Side-chain changes in a minibinder against the UPF0102 protein Cphy_2398

The target was Cphy_2398, a UPF0102 protein from Lachnoclostridium phytofermentans: MNKKVEGLTKETEAANYLSEQGYQILARNYRCRLGEIDIVARENGYLVFVEVKYRTNVEKGFPEEAITIQKQRRITNTAKYYLLVNRLPESTPCRFDVVVMLKEEIRLIKNAFDAYGS

The starting design was a minibinder of 76 residues: MSIEELKRKLRKLKRKMFRMLQNGSDATEADFRVAAREAEALIREFEKMGTDEKELASDVKFVKRFVFLLSDYFFQ

Backbone model:
């Protein structure tokens, strides 16, 4: 299995996990010039933008949970674009989550970071 | 300019700005500057009208949001 297909499999696993946790998946691999978001979902009245992090190397345990400021900015701006395209107000309840995967183990971090520049 | 004409121009501008940010777009900073000047002109026309027409006010608001996002992208 090549790396592109393996990456899609991991994102599918993350999407399935989120569905089991009560998330409604709205989009996957959402992209624009501003950046990309791995999964867009709805959960508990929130529009949720999800980053999926994974690693196959177990030497250090789970991948680093923190999202760089640069990545937070790109995700935030891509989310703003999503709101505009879908005619949603800036007041739309939004949340930024992270799914961290190591081999077969999955951790969900709700509210992993706040909207950059808010 | 009539309310109908202003609505048409705002909606056309919204579509243009939306396309500038689509994945794979080749829109340039120069293209953005042209669109931003058009947005400013149309917003001034709206303000001159003094109308409370809700659909028009909503279109103006969305154009402002697009200008802000494009400005952040091109000038950050």
């Amino acid at each position: 299995m090549n790396k592109k297909v393996e990456g899609l499999t991991k994102e599918t696993e993350a999407a399935n996990y989120l569905s089991e946790q009560g998330y409604q998946i709205l989009a996957r691999n959402y992209r624009c010039r501003l950046g990309e978001i791995d999964i867009v979902a709805r959960e508990n009245g929130y529009l949720v933008f999800v980053e999926v992090k994974y690693r196959t190397n177990v030497e250090k345990g789970f991948p680093e949970e923190a999202i760089t400021i640069q990545k937070q900015r790109r995700i935030t701006n891509t989310a703003k674009y999503y709101l505009l395209v879908n005619r949603l107000p800036e007041s739309t309840p939004c949340r930024f989550d992270v799914v961290v995967m190591l081999k077969e183990e999955i951790r969900l971090i709700k509210n992993a970071f706040d909207a950059y520049g808010s | 300019m009539s309310i109908e004409e202003l609505k048409r121009k705002l909606r056309k501008l919204k579509r243009k700005m939306f396309r500038m940010l689509q994945n794979g777009s080749d829109a340039t900073e120069a293209d953005f500057r042209v669109a931003a000047r058009e947005a400013e002109a149309l917003i001034r026309e709206f303000e001159k009208m003094g109308t409370d027409e809700k659909e028009l006010a909503s279109d103006v608001k969305f154009v402002k949001r697009f200008v802000f996002l494009l400005s952040d992208y091109f000038f950050q």

The site on the target had two parts: a strand and loop running from Arg31 to Leu34, and a helix presenting Arg73, Asn77, Lys80, Tyr81, Leu84 and Val85, which led into a loop from Arg87 to Glu90. The binder met them with its first helix, the loop that followed, and its third helix. Every structure and effect described here was computed rather than measured. Each round altered the parent sequence, meaning the best design up to that point.

Round 1 made the change Gln22Asp in the binder's loop, where glutamine had only grazed the target's Cys32, Arg33 and Tyr81. The predicted association was slightly disfavored relative to the parent sequence, which was retained. Aspartate was similarly peripheral, but the binder's Met20 and Ser25 lost hydrogen bonds to target Arg33, so the change may have unsettled the surrounding loop.

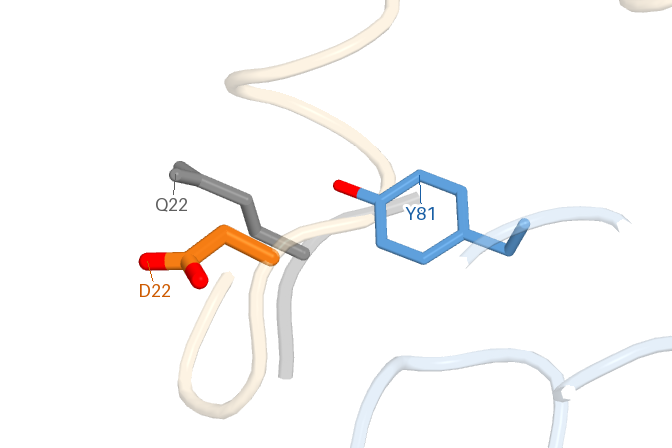
Gln22Asp beside target Tyr81, with the old side chain in gray, the new one in orange and the target in blue. The close-ups each come from a single predicted structure, whose polar contacts are dashed; only those that persist from model to model count as bonds in the text.

Round 2 combined Leu21Val, Phe62Glu and Arg65His. Leu21, in the first helix, had lain against target Leu34 and Tyr81. In the third helix, Phe62 had touched target Leu84 and Arg87, while Arg65 formed a salt bridge with target Glu90. The combination seemed unfavorable to modelled binding and was dropped. Valine kept the leucine's partners, but Glu62 did not engage Arg87, and His65 offered Glu90 a hydrogen bond in place of the bridge. Poorer coverage of the target loop or the shorter reach of valine could have been responsible.

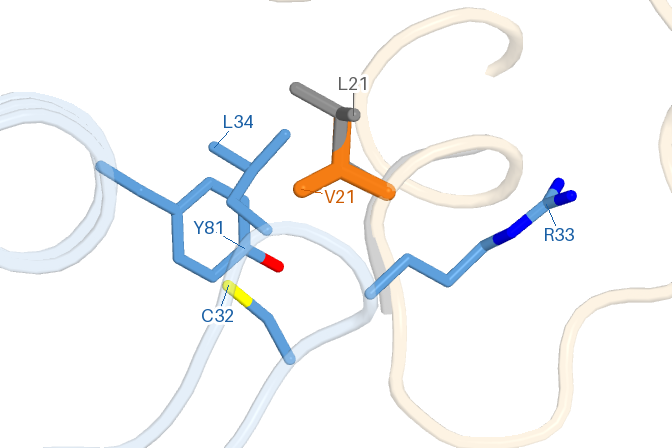
Leu21Val with target Cys32, Arg33, Leu34 and Tyr81.

Round 3 introduced Gln22Gly, Arg65Phe and Asp72Tyr. Gln22 had made little contact, Arg65 had reached the target loop, and Asp72, late in the third helix, had formed a salt bridge with target Arg73 and a hydrogen bond with target Asn77. With these changes the binder was predicted to become far weaker, and it was set aside. It could not be placed reliably on the target, so its contacts were unknown. Aromatic rings may have fitted poorly among polar partners, and glycine may have loosened the binder's loop.

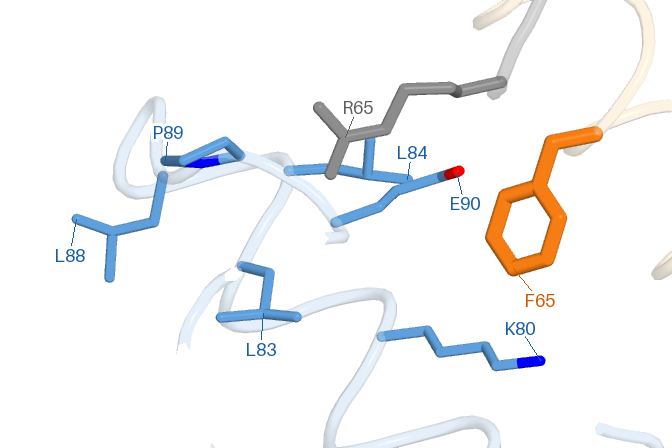
Arg65Phe with target Lys80, Leu84, Leu88 and Glu90.

Round 4 tried Leu21Trp, Gln22Leu and Asp72Trp, altering the leucine against target Leu34 and Tyr81, its peripheral neighbor, and the aspartate paired with target Arg73. The computed outlook for binding was strongly negative, and the parent sequence stood. Again no trustworthy arrangement of the complex emerged. Both this round and the previous one put a large ring at position 72, which suggested crowding there, although neither isolated that change.

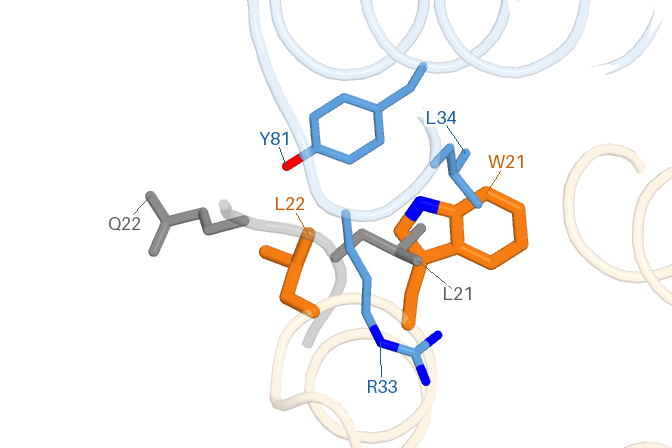
Leu21Trp and Gln22Leu with target Arg33, Leu34 and Tyr81.

Round 5 brought together Phe18Val, Arg65Met and Gln76Asn. Phe18, in the first helix, had rested on target Tyr81 and Val85, Arg65 on target Leu84 and the loop beyond, and the terminal Gln76 on target Arg73. The predicted association was on par with that of the parent sequence, which was kept. Val18 retained only a backbone hydrogen bond to Tyr81, Met65 touched only Leu84, and the Asn76 backbone bonded to Arg73. Either the lost contacts mattered little or the changes offset one another.

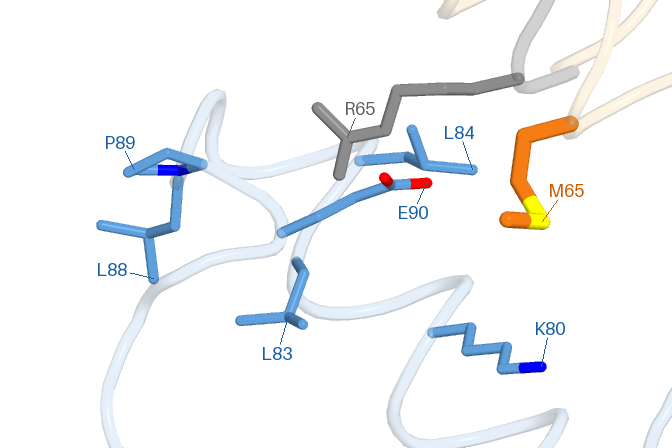
Arg65Met with target Leu84, Leu88, Pro89 and Glu90.

Round 6 paired Arg65Met with Phe66Leu, at neighboring third-helix positions that had both touched target Leu84. The pair seemed inconsequential for predicted binding and was not adopted. Both new side chains still met Leu84, and methionine also reached target Lys80. Nonpolar contact here apparently served about as well as the arrangement that included a salt bridge.

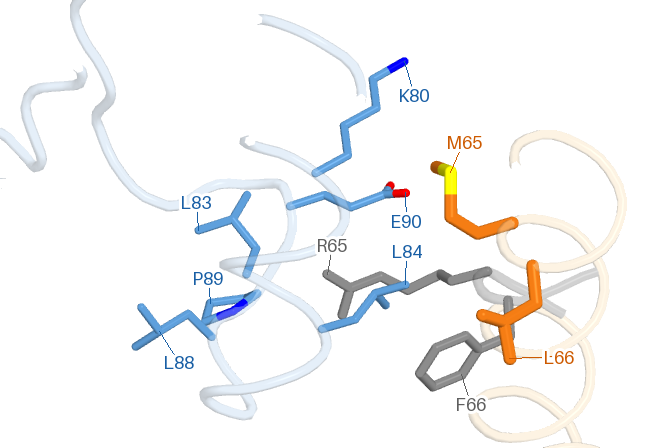
Arg65Met and Phe66Leu with target Lys80, Leu84 and Glu90.

Round 7 tested Gln76Asn alone, shortening the terminal side chain that had leaned on target Arg73. Once it was introduced, the binder was predicted to bind slightly more tightly, and this variant became the parent sequence. Asparagine scarcely reached Arg73, and binder Asp72 lost its backbone hydrogen bond to that residue, while binder Phe66 gained contact with target Tyr81. These contacts did not clearly explain the small gain.

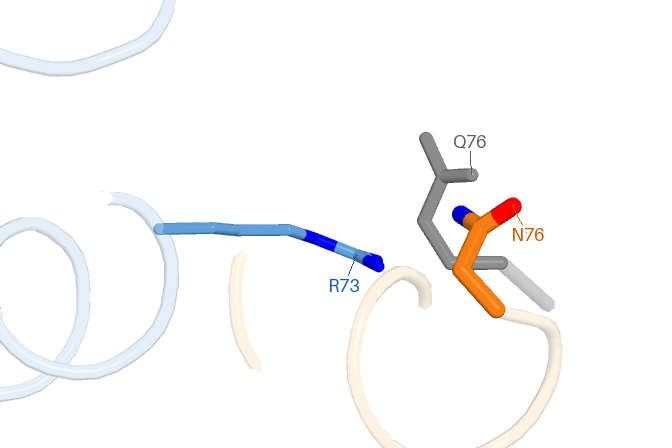
Gln76Asn with target Arg73.

Round 8 combined Asn23Ser and Arg65Met. Asn23, in the binder's loop, had lain against target Arg31 and Cys32, and Arg65 had bonded to target Leu88 and Glu90. The predicted outlook for binding was negative, and neither change was kept. Serine touched only Arg31, while methionine stayed against target Leu84 and Glu90 without the polar bonds. Since Arg65Met had been tolerated in other combinations, the smaller serine was the likelier cause.

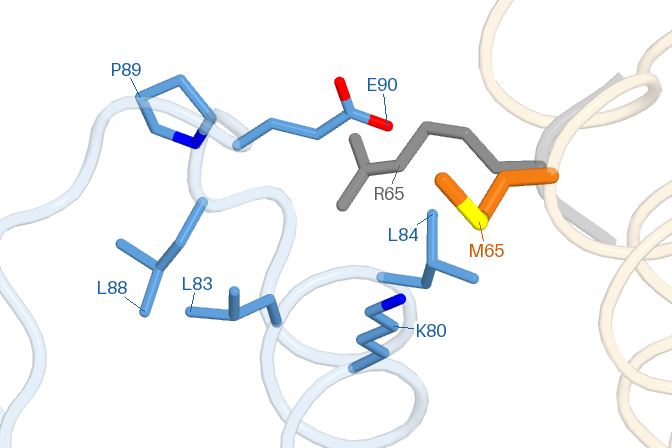
Arg65Met with target Leu84, Leu88 and Glu90.

Round 9 made the single change Leu21Met. Leucine had contacted target Leu34 and Tyr81 and shared a backbone hydrogen bond with target Arg33. The modelled association was level with that of the parent sequence, so leucine stayed. Methionine preserved all of these interactions, as might be expected of a flexible hydrophobic residue of similar size. Binder Asp72 lost its bonds to target Arg73 and Asn77 while other contacts formed, hinting that those bonds were replaceable.

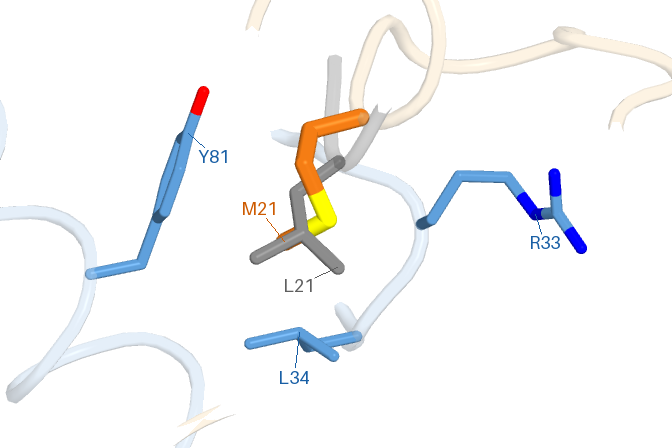
Leu21Met with target Arg33, Leu34 and Tyr81.

Round 10 applied Arg65Met and Phe66Leu to the parent sequence that now carried Asn76. Here Arg65 had bridged to target Glu90, and Phe66 had touched target Tyr81 and Leu84. The pair again appeared to make no difference to computed binding and was left out. Both new residues contacted only Leu84, which suggested that neither the salt bridge nor the aromatic ring was essential.

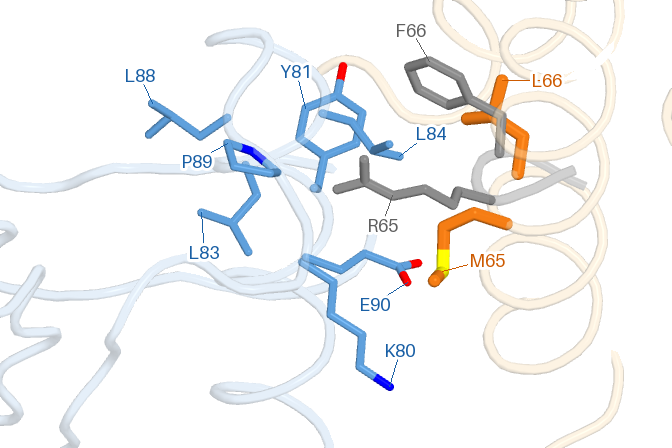
Arg65Met and Phe66Leu with target Tyr81, Leu84 and Glu90.

Round 11 introduced Ser25Asn and Leu69Met. Ser25, in the binder's loop, had nestled against target Arg33 and hydrogen-bonded to it, while Leu69, in the third helix, had sat among target Leu34, Asn77, Lys80 and Tyr81. With both changes the binder was predicted to become weaker, and they were discarded. Asn25 bonded to Arg33 without the close fit, and Met69 exchanged Asn77 for target Leu84. Either longer side chain may have suited its space less well.

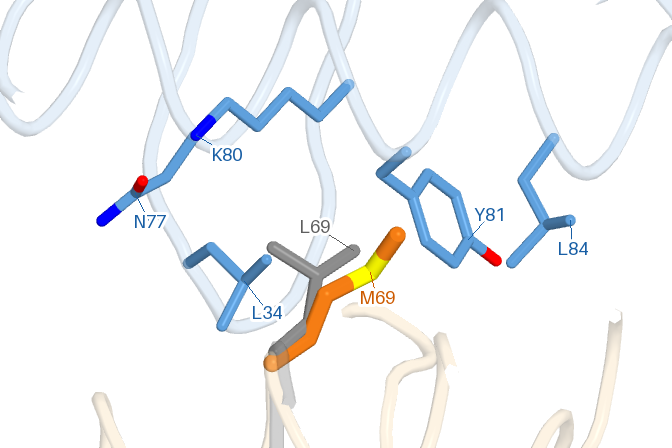
Leu69Met with target Leu34, Asn77, Lys80, Tyr81 and Leu84.

Round 12 joined Arg65Met to Tyr73Phe. Arg65 had paired with target Glu90, and Tyr73, near the end of the third helix, had touched target Arg33 and Leu34, with a hydrogen bond to the former. The computed outlook for binding was neutral, and the parent sequence remained. Methionine lay against target Leu84 and Glu90, and phenylalanine kept both of the tyrosine's neighbors without the hydrogen bond. The hydroxyl therefore seemed to contribute little.

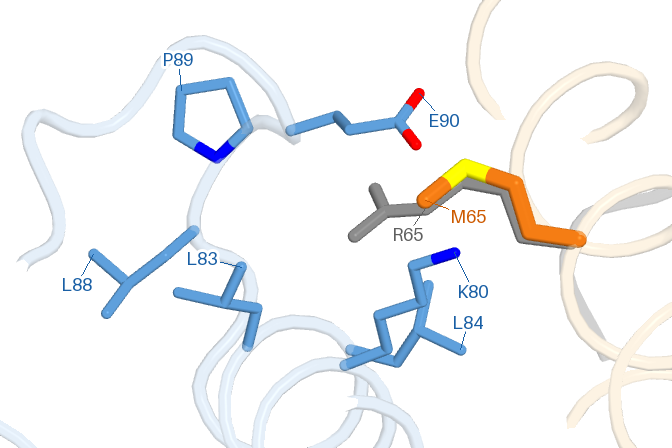
Arg65Met with target Leu84, Pro89 and Glu90.

Round 13 made Ser58Phe and Phe62Glu, a turn apart on the third helix. Ser58 had lacked any consistent contact, and Phe62 had covered target Leu84 and Arg87. The predicted association was favored over that of the parent sequence, and both changes were carried forward. Phe58 now lay against Arg87, and Glu62 formed a salt bridge with it while still touching Leu84, although binder Arg65 lost its bridge to target Glu90. Arginine offers both a flat surface and a positive charge, so a ring and a carboxylate plausibly complemented it together. Glu62 had formed no such bridge in round 2, suggesting that its value depended on the accompanying changes.

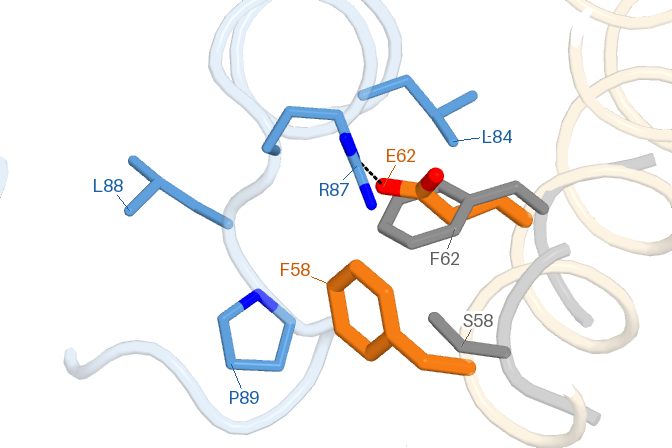
Ser58Phe and Phe62Glu with target Leu84, Arg87, Leu88 and Pro89.

Round 14 tested Ser25Gln, replacing a serine that had held target Arg33 through both its backbone and its side chain. The change seemed unfavorable to predicted binding and was rejected. Glutamine kept only the backbone hydrogen bond, and binder Asn23 lost contact with target Arg31. Consistent with round 11, this pointed to a preference for a small residue at position 25.

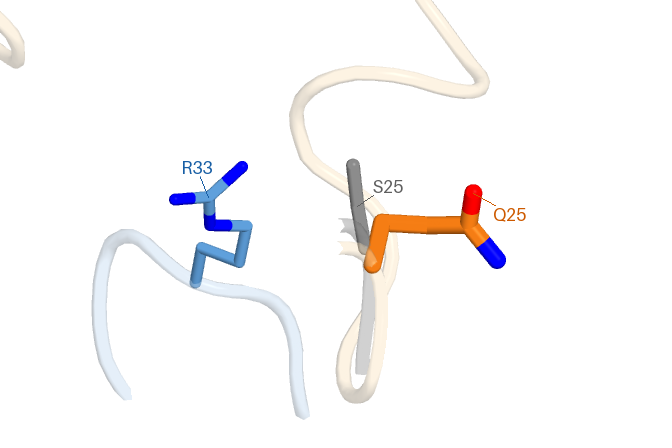
Ser25Gln with target Arg33.

Round 15 combined Phe18Val, Arg65Met and Phe66Gly. Both phenylalanines had touched target Tyr81, with Phe18 also on target Val85 and Phe66 on target Leu84, while Arg65 had bonded to the backbone of target Leu88. Once these changes were introduced, the binder was predicted to bind more tightly, and it became the parent sequence. Val18 contacted Tyr81, Leu84 and Val85, Met65 lay along target Lys80, Leu84 and Glu90, and Gly66 made almost no contact. Binder Lys14 newly touched Leu84 and bonded to its backbone. Removing bulk may have let the first helix settle closer, outweighing the usual cost of glycine in a helix, but no single change could be credited.

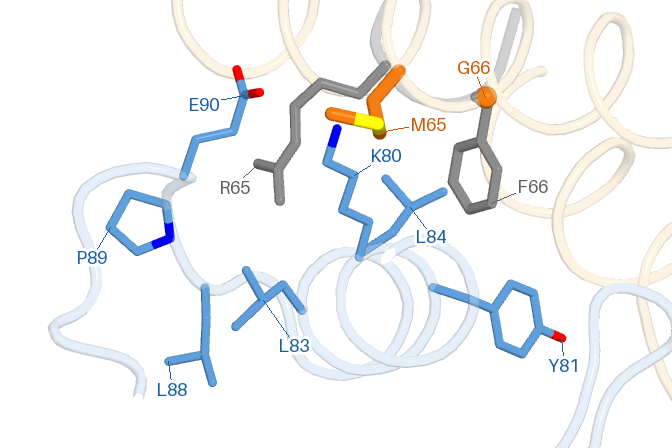
Arg65Met and Phe66Gly with target Lys80, Tyr81, Leu84 and Glu90.

Round 16 made Gln22Arg and Asn23Pro in the binder's loop, where Gln22 had brushed target Arg33 and Tyr81 and Asn23 had touched target Arg31. The predicted outlook for binding was neutral, and the changes were not taken up. Arg22 remained peripheral, while Pro23 contacted target Arg31 and Cys32. The asparagine's amide thus appeared dispensable, at least in this pairing.

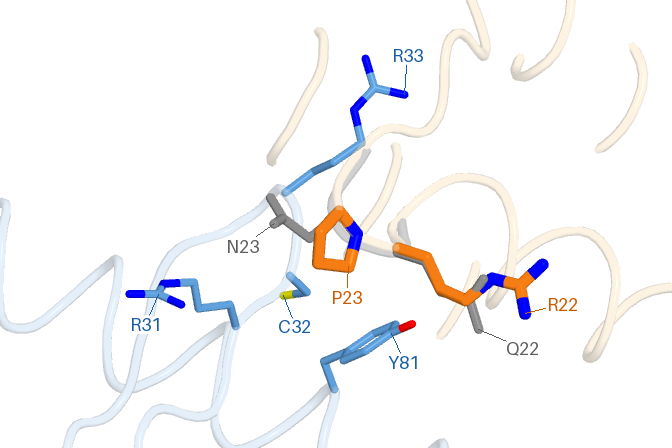
Gln22Arg and Asn23Pro with target Arg31, Cys32, Arg33 and Tyr81.

The best design overall was the one from round 15: MSIEELKRKLRKLKRKMVRMLQNGSDATEADFRVAAREAEALIREFEKMGTDEKELAFDVKEVKMGVFLLSDYFFN

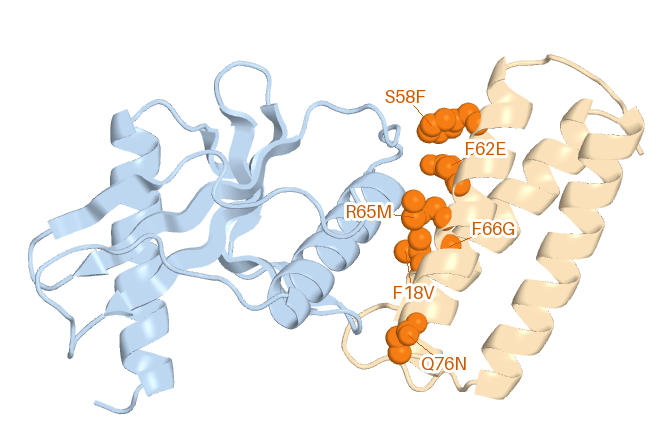
The whole final complex, with the target in pale blue, the binder in pale orange and the side chains that differ from the start as orange spheres.

This design carried Phe18Val, Ser58Phe, Phe62Glu, Arg65Met, Phe66Gly and Gln76Asn. It was predicted to bind far better than the starting design, and its interface was modelled with confidence.

Taken together, the predictions favored moderately sized hydrophobic side chains over the target's Leu34, Tyr81, Leu84 and Val85. The binder supplied these with Val18, leucine or methionine at position 21, Met65 and Leu69, and fared better when positions 18, 65 and 66 were made smaller together. At target Arg87, the predictions favored an aromatic residue at binder position 58 together with an acidic one at 62, with binder Asp59 adding another salt bridge in the final complex. Target Arg33 was held by the binder's backbone at positions 20, 21, 25 and 27, by the small Ser25, and by a ring at position 73. Near target Arg73, the favored design retained Asp72 and gained slightly from asparagine at position 76.

The predictions argued against a longer side chain at binder position 25 and, mildly, against aspartate at 22. Large aromatic residues at 72, valine or tryptophan at 21, histidine or phenylalanine at 65, serine at 23 and methionine at 69 also appeared only in disfavored variants, although each came with other changes and its own share remained uncertain.